Engineer: The target is the anti-sigma factor antagonist from Poribacteria bacterium: MAVNVRHRDNVVILELNGKIFGPAALEFKRAFEEQIASCAGTPKFLVDFADVTIMGSSGLGALTGAYVSVEQKGGLVAIINVGPNIQNLMIRSKLVEQFEPFDSEEEAIDALNAE

The starting design is a 74-residue minibinder: MTPRELVDELKRKAEVMKKTKGKKREFNKAYSSALKFLDEHEDEFEAILEADDADSKELKKIMDDIDSAYKSQN

Folding the sequences together gives this model.
């Protein structure tokens, strides 16, 4: 599976795994959409890039689309564990300003739950 | 670039990653180069994967090698 889903402190955590490229990018998109649709309250999401080894523009497109959908519901999306090479992809795709990266899951969850 | 040329170039970039294991700065440069090449030709590489032929099988192997090299470095 390209994504593992877990929950902590009212935050849905999407742990991305391996090569988010081709069919796996679509799997990521679908999984995120399903989680957004399942939220009863204000959606709060954390996307964890720690185990991502390959990602292309399709994977970032899925992230961007999910960000818009979550924002339209009054929610928030944060990211963690973005390595330099994924950062470079985000810069080339002009997405770096939309996502504030955090250094840890705890920092990200605190920010997502800040008043 | 033809499917074969794309696969061969990505293989060359993956070999640089393998040769630079243990040299973090050089390894990260090689990894960045491979990812940039994949992104720059994303539609073409996706078409290769969909063809499910010899080039597709070799591409899958190279992508697995990149994944394994990254994981073993860290």
């Amino acid at each position: 599976m390209a994504v593992n889903v877990r929950h902590r402190d009212n935050v849905v955590i999407l742990e991305l795994n391996g090569k988010i490229f081709g069919p796996a990018a679509l799997e990521f998109k679908r999984a995120f959409e399903e989680q957004i649709a399942s939220c009863a309250g204000t959606p709060k999401f954390l996307v964890d890039f720690a185990d991502v080894t390959i990602m292309g523009s399709s994977g970032l497109g899925a992230l961007t689309g999910a960000y818009v959908s979550v924002e339209q519901k009054g929610g928030l999306v944060a990211i963690i564990n973005v390595g330099p090479n994924i950062q470079n992809l985000m810069i080339r795709s002009k997405l770096v300003e939309q996502f504030e990266p955090f250094d840890s899951e705890e920092e990200a969850i605190d920010a997502l739950n800040a008043e | 670039m033809t499917p074969r040329e794309l696969v061969d170039e990505l293989k060359r970039k993956a070999e640089v990653m393998k040769k630079t294991k243990g040299k973090k700065r050089e390894f990260n440069k090689a990894y960045s180069s491979a990812l940039k090449f994949l992104d720059e030709h994303e539609d073409e590489f996706e078409a290769i994967l969909e063809a499910d032929d010899a080039d597709s099988k070799e591409l899958k192997k190279i992508m697995d090698d990149i994944d394994s090299a990254y994981k073993s470095q860290n």

Where do they meet?

Analyst: The binder's second and third helices cover target loops bearing K19, F21, T53 and I54, and neighbouring helical residues including S57, S58, N85 and R92. All structures and outcomes here come from computational predictions of the interface, not from measurement.

Engineer: What happens with L35Q and K36F in the binder's second helix?

Analyst: The mutant scores below the starting design. Binder L35 lies against the target's I54 and N85, while K36 only grazes target R92. The mutant has no reliable placement, so its new contacts are unknown.

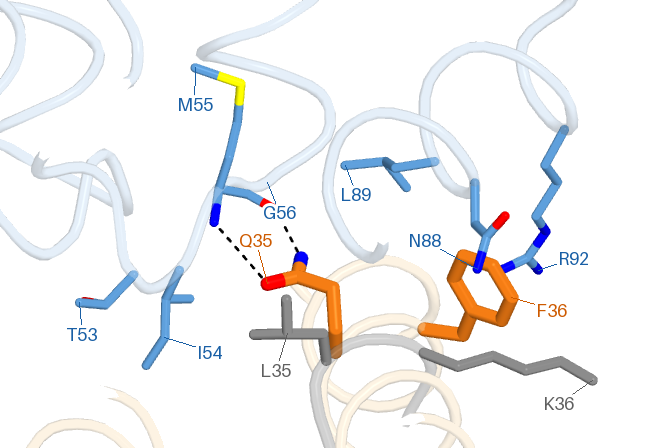
L35Q and K36F near target I54, L89 and R92, with old side chains gray, new ones orange and target residues blue. Here and below, any dashes link polar atoms that lie close in one sampled model; the text counts only contacts that most of the models share.

Engineer: And L35Q alone?

Analyst: It is predicted to be very damaging, and the binding mode is again uncertain. Glutamine puts a polar amide where leucine meets target I54, which suggests that this spot needs a hydrophobic partner.

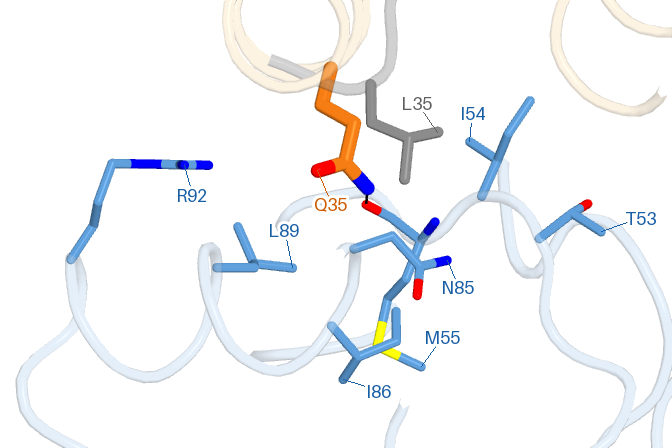
L35Q with target I54, N85 and L89.

Engineer: How about Y31N with M63L?

Analyst: The pair is inferior by the score. Binder Y31 hydrogen-bonds to the backbone of target T53, and M63, on the third helix, touches target K19, F21 and I54. Asparagine may be too short to replace tyrosine, but no dependable complex emerges, and either substitution could be responsible.

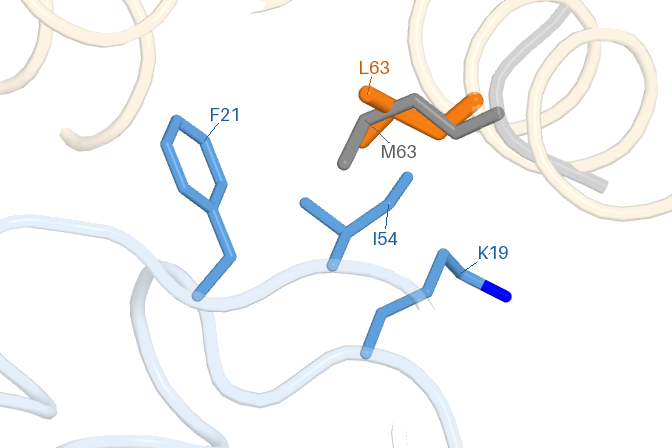
M63L with target K19, F21 and I54.

Engineer: What do D39N and E42Y do?

Analyst: They bring a large predicted loss. Binder D39 hydrogen-bonds to target S57 and forms a salt bridge with target R92, while E42 bonds to the backbone of target S57 and S58. The mutant cannot be placed with confidence, perhaps because it loses two carboxylates suited to these hydrogen-bond donors.

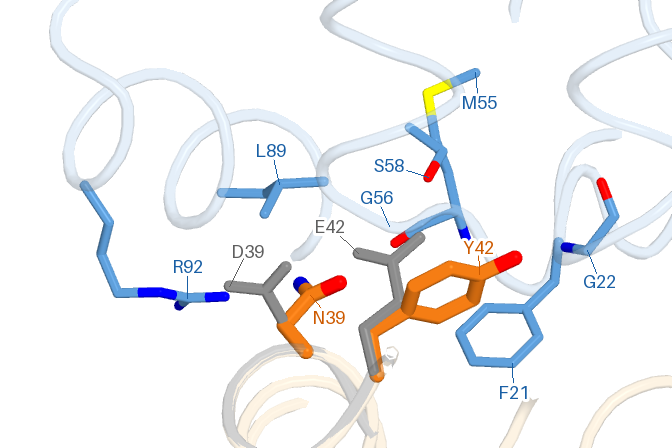
D39N and E42Y, laid onto the earlier design's pose, with target F21, S58 and R92.

Engineer: What about E42R?

Analyst: That mutant is expected to be a much weaker binder, with no settled position on the target. Glutamate can accept hydrogen bonds from the backbone amides of target S57 and S58. Arginine is longer, positive and itself a donor, so it probably cannot fill that role.

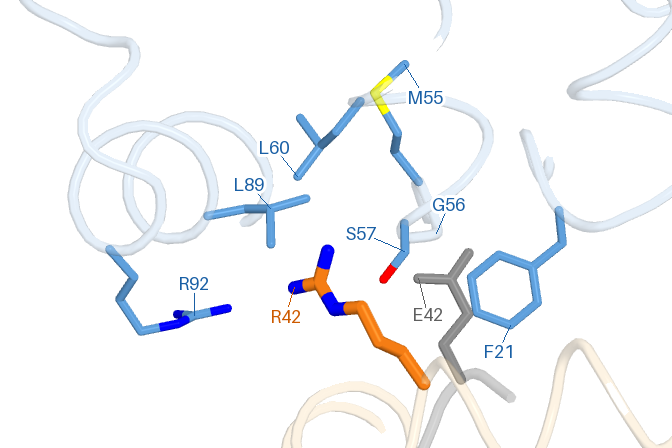
E42R with target F21, G56 and S57.

Engineer: Suppose E42Y comes with S32T.

Analyst: It scores far below the starting design, and its contacts are unresolved. Binder S32 only brushes target N85 and N88, so losing E42 is the likelier cause. That agrees with E42R, although threonine's share is unknown.

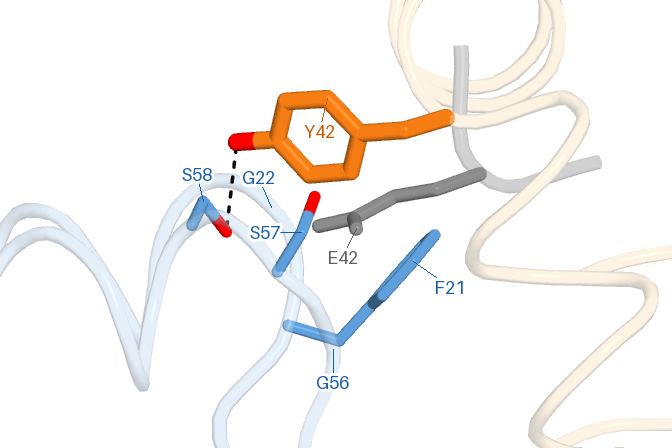
E42Y with target F21, S57 and S58.

Engineer: And S32K with L49K?

Analyst: This is predicted to be highly damaging. Binder L49, on the second helix, rests against target F21, and a charged lysine may cover that ring poorly. Lysine at 32 also adds bulk and charge, and there is no trustworthy structure to help separate the effects.

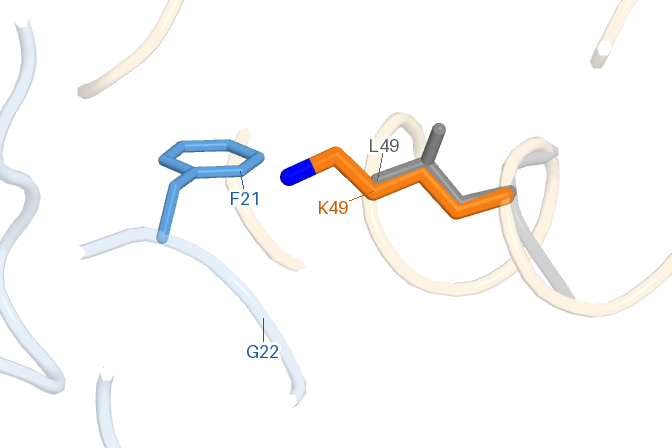
L49K, laid onto the earlier design's pose, with target F21 and G22.

Engineer: How does S32T fare with F45Y?

Analyst: It is far inferior by the score, with no convincing docking. Binder F45 also contacts target F21, where an added hydroxyl could be costly to bury. Alternatively, the branched threonine may suit the helix poorly.

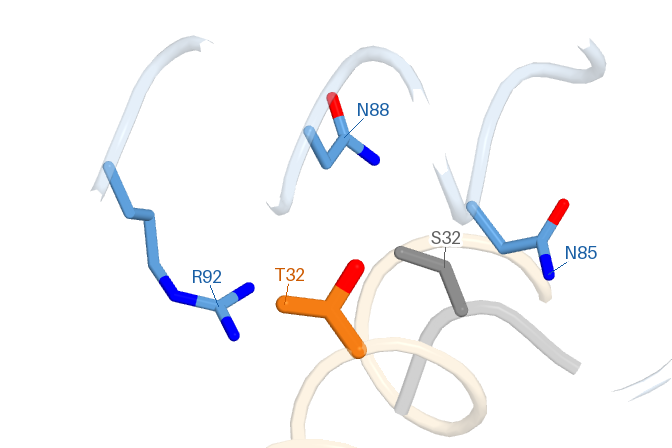
S32T with target N85, N88 and R92.

Engineer: What about K36F together with M63L?

Analyst: That gives a large predicted gain and becomes the working design. Where lysine hardly reached the target, F36 lies against target N88, L89 and R92. Binder L63 keeps target K19 and I54 but gives up F21. Elsewhere, binder E42 and D67 add contacts with target S58 and K19 respectively, while D39 loses its salt bridge.

The new aromatic packing is a plausible explanation, but neither substitution appears alone. Both occurred in lower-scoring pairs, which suggests that their partners, L35Q and Y31N, were the trouble there.

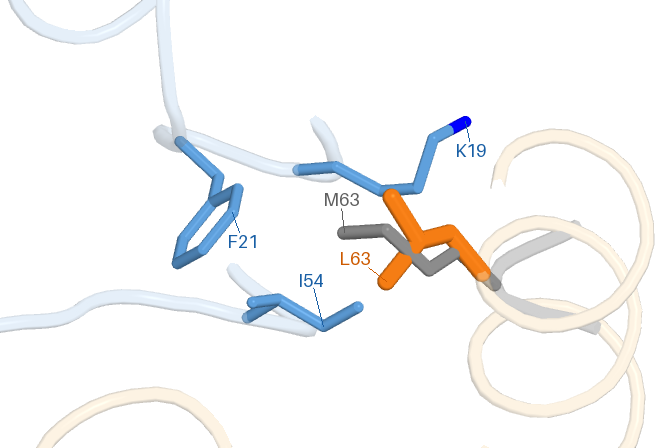
M63L beside target K19, F21 and I54.

Engineer: From that design, what do Y31S and D67E do?

Analyst: The mutant scores far below the working design. Serine loses tyrosine's hydrogen bond and packing with target T53, and scarcely reaches target N85. On the third helix, E67 keeps aspartate's contacts and adds a salt bridge to target K19. Binder N28 and S32 also trade their hydrogen bonds to target N85 for other contacts. Losing the tyrosine seems the more likely cause.

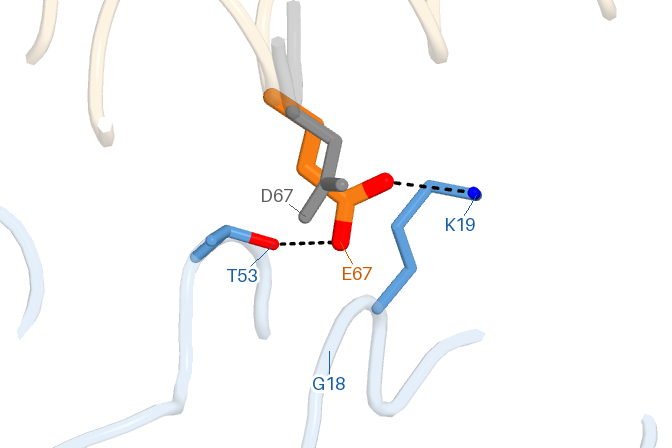
D67E with target G18, K19 and T53.

Engineer: And N28R with L38M, both in the second helix?

Analyst: A much weaker binder is expected. The backbone of N28 hydrogen-bonds to target N85, and L38 touches both F21 and I54 of the target. A bulky arginine or a more flexible methionine might disturb that fit, but the mutant's placement is too uncertain to tell.

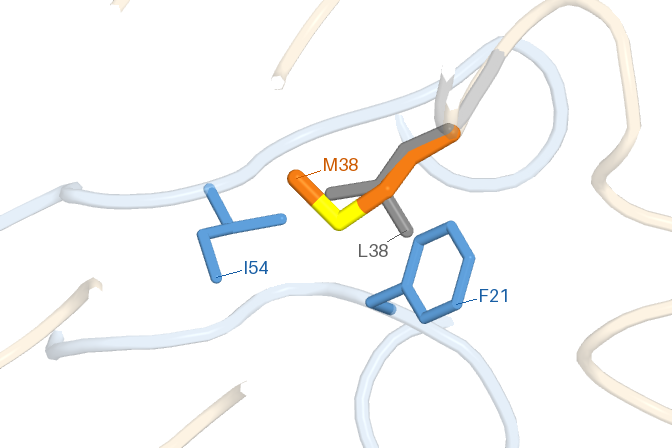
L38M with target F21 and I54.

Engineer: What does E40D do?

Analyst: It is predicted to be advantageous and joins the working design. E40, on the second helix, has no consistent target contact, whereas D40 forms a salt bridge with target R92. Binder D39 regains its own bridge to that arginine. The charge is unchanged, so the shorter side chain presumably positions it better.

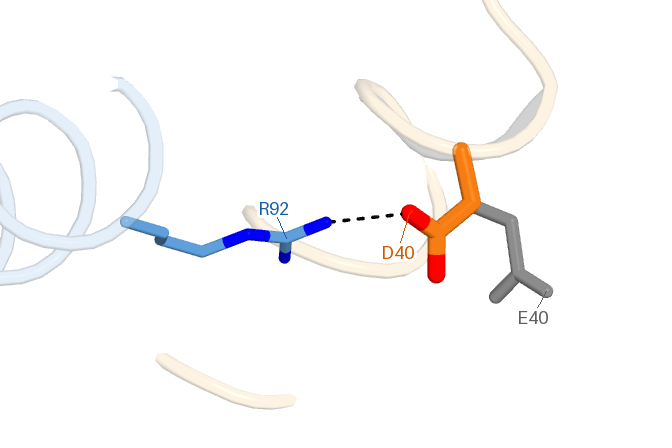
E40D with target R92.

Engineer: How about Y31F and E46Q?

Analyst: The predicted loss is large. F31 still touches target N85 but loses both the hydrogen bond and the packing with target T53. Q46 stays against target G22 without glutamate's hydrogen bond to S58, and binder L63 loses target I54. The tyrosine hydroxyl looks important, although no mutant changes position 31 alone.

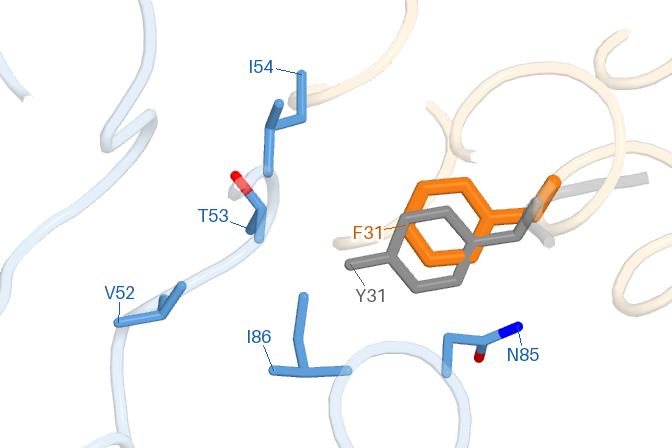
Y31F with target T53, I54 and N85.

Engineer: What happens with L35R and F36W?

Analyst: They are predicted to be severely damaging, and no reliable complex results. Arginine brings a charge to leucine's contact with target I54, echoing the polarity problem of L35Q. Tryptophan may also be too large for phenylalanine's place against target N88, L89 and R92.

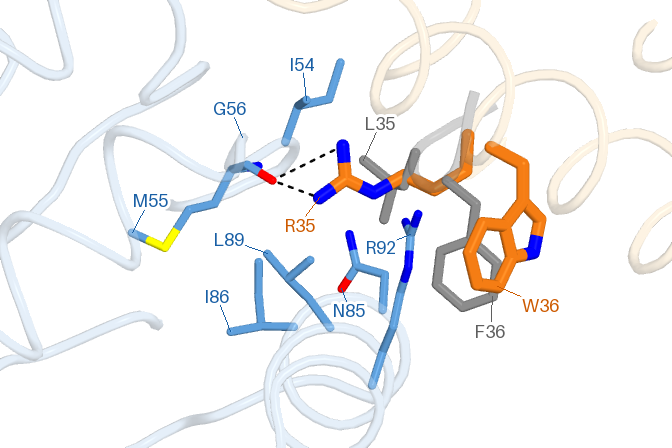
L35R and F36W with target I54, N85, L89 and R92.

Engineer: And D39A?

Analyst: It scores below the working design. Aspartate hydrogen-bonds to the side chain and backbone of target S57, pairs with R92, and touches G56 and L89. Alanine only skims all four, so the missing polar bonds probably account for the drop.

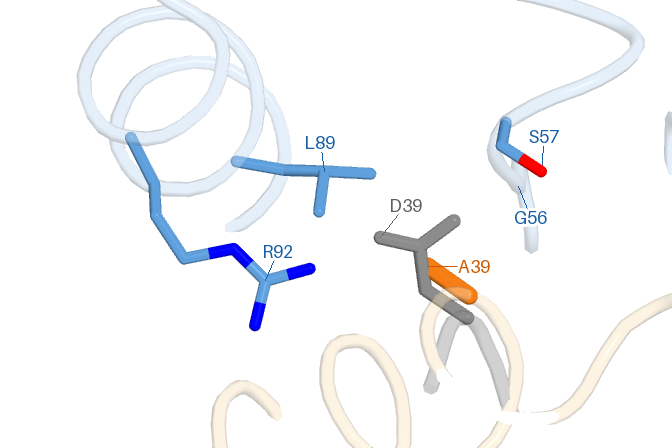
D39A with target G56, S57, L89 and R92.

Engineer: What about D39V?

Analyst: That is far inferior to the working design by the score. Of aspartate's partners, valine keeps only target L89. Binder S32, E42 and L63 each lose a contact too, despite gains for E42 and K71. Valine lacks the polar bonds just as alanine does, and its branching may additionally shift the helix.

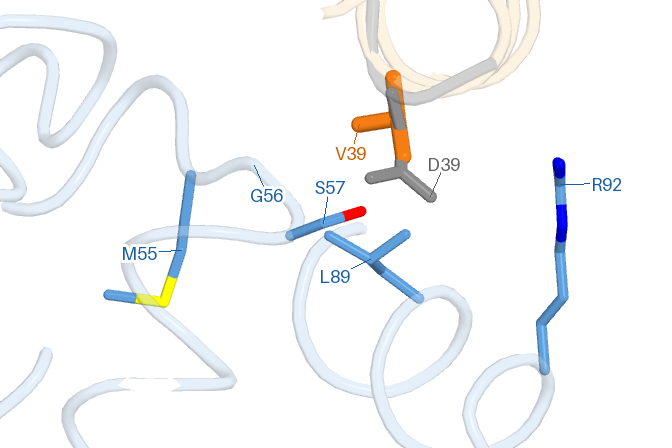
D39V with target S57, L89 and R92.

Engineer: And D39E with E46D?

Analyst: This mutant is superior by the score, and both substitutions are kept. E39 retains a hydrogen bond to target S57 and the bridge to R92, loses the backbone bond, and newly reaches target S93. D46 loses the bond to target S58 and makes only glancing contact. Binder S32 gains a hydrogen bond to target N88, and L35 now meets target L89. The longer reach at 39 may drive the gain, though the pair leaves that unproven.

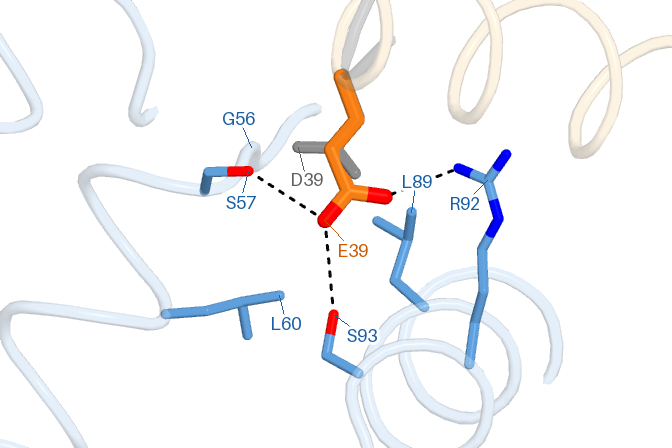
D39E with target S57, L89, R92 and S93.

Engineer: Which design is best overall?

Analyst: The one carrying K36F, D39E, E40D, E46D and M63L, which scores far above the start and has a confidently predicted interface: MTPRELVDELKRKAEVMKKTKGKKREFNKAYSSALFFLEDHEDEFDAILEADDADSKELKKILDDIDSAYKSQN

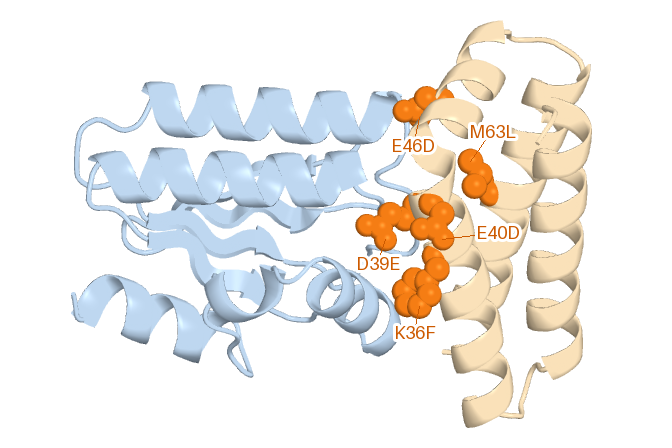
The final complex, with the target pale blue, the binder pale orange and side chains that differ from the start as orange spheres.

Engineer: What does this target want from a binder?

Analyst: The predictions favor hydrophobic cover for target F21 and I54, supplied by binder L35, L38, F45, L49, L63 and I66, with F36 extending it to target L89. Around that, they favor well-placed acids: E42 at target S57 and S58, E39 at target S57, R92 and S93, and D40 at target R92. Binder Y31 and D67 hydrogen-bond to target T53, and D64 pairs with target K19.

The clearest things to avoid are a polar residue at binder position 35, a positive charge at 42, and a nonpolar residue, especially valine, at 39. Paired substitutions also suggest, less firmly, keeping tyrosine at 31 and adding no polar groups against target F21.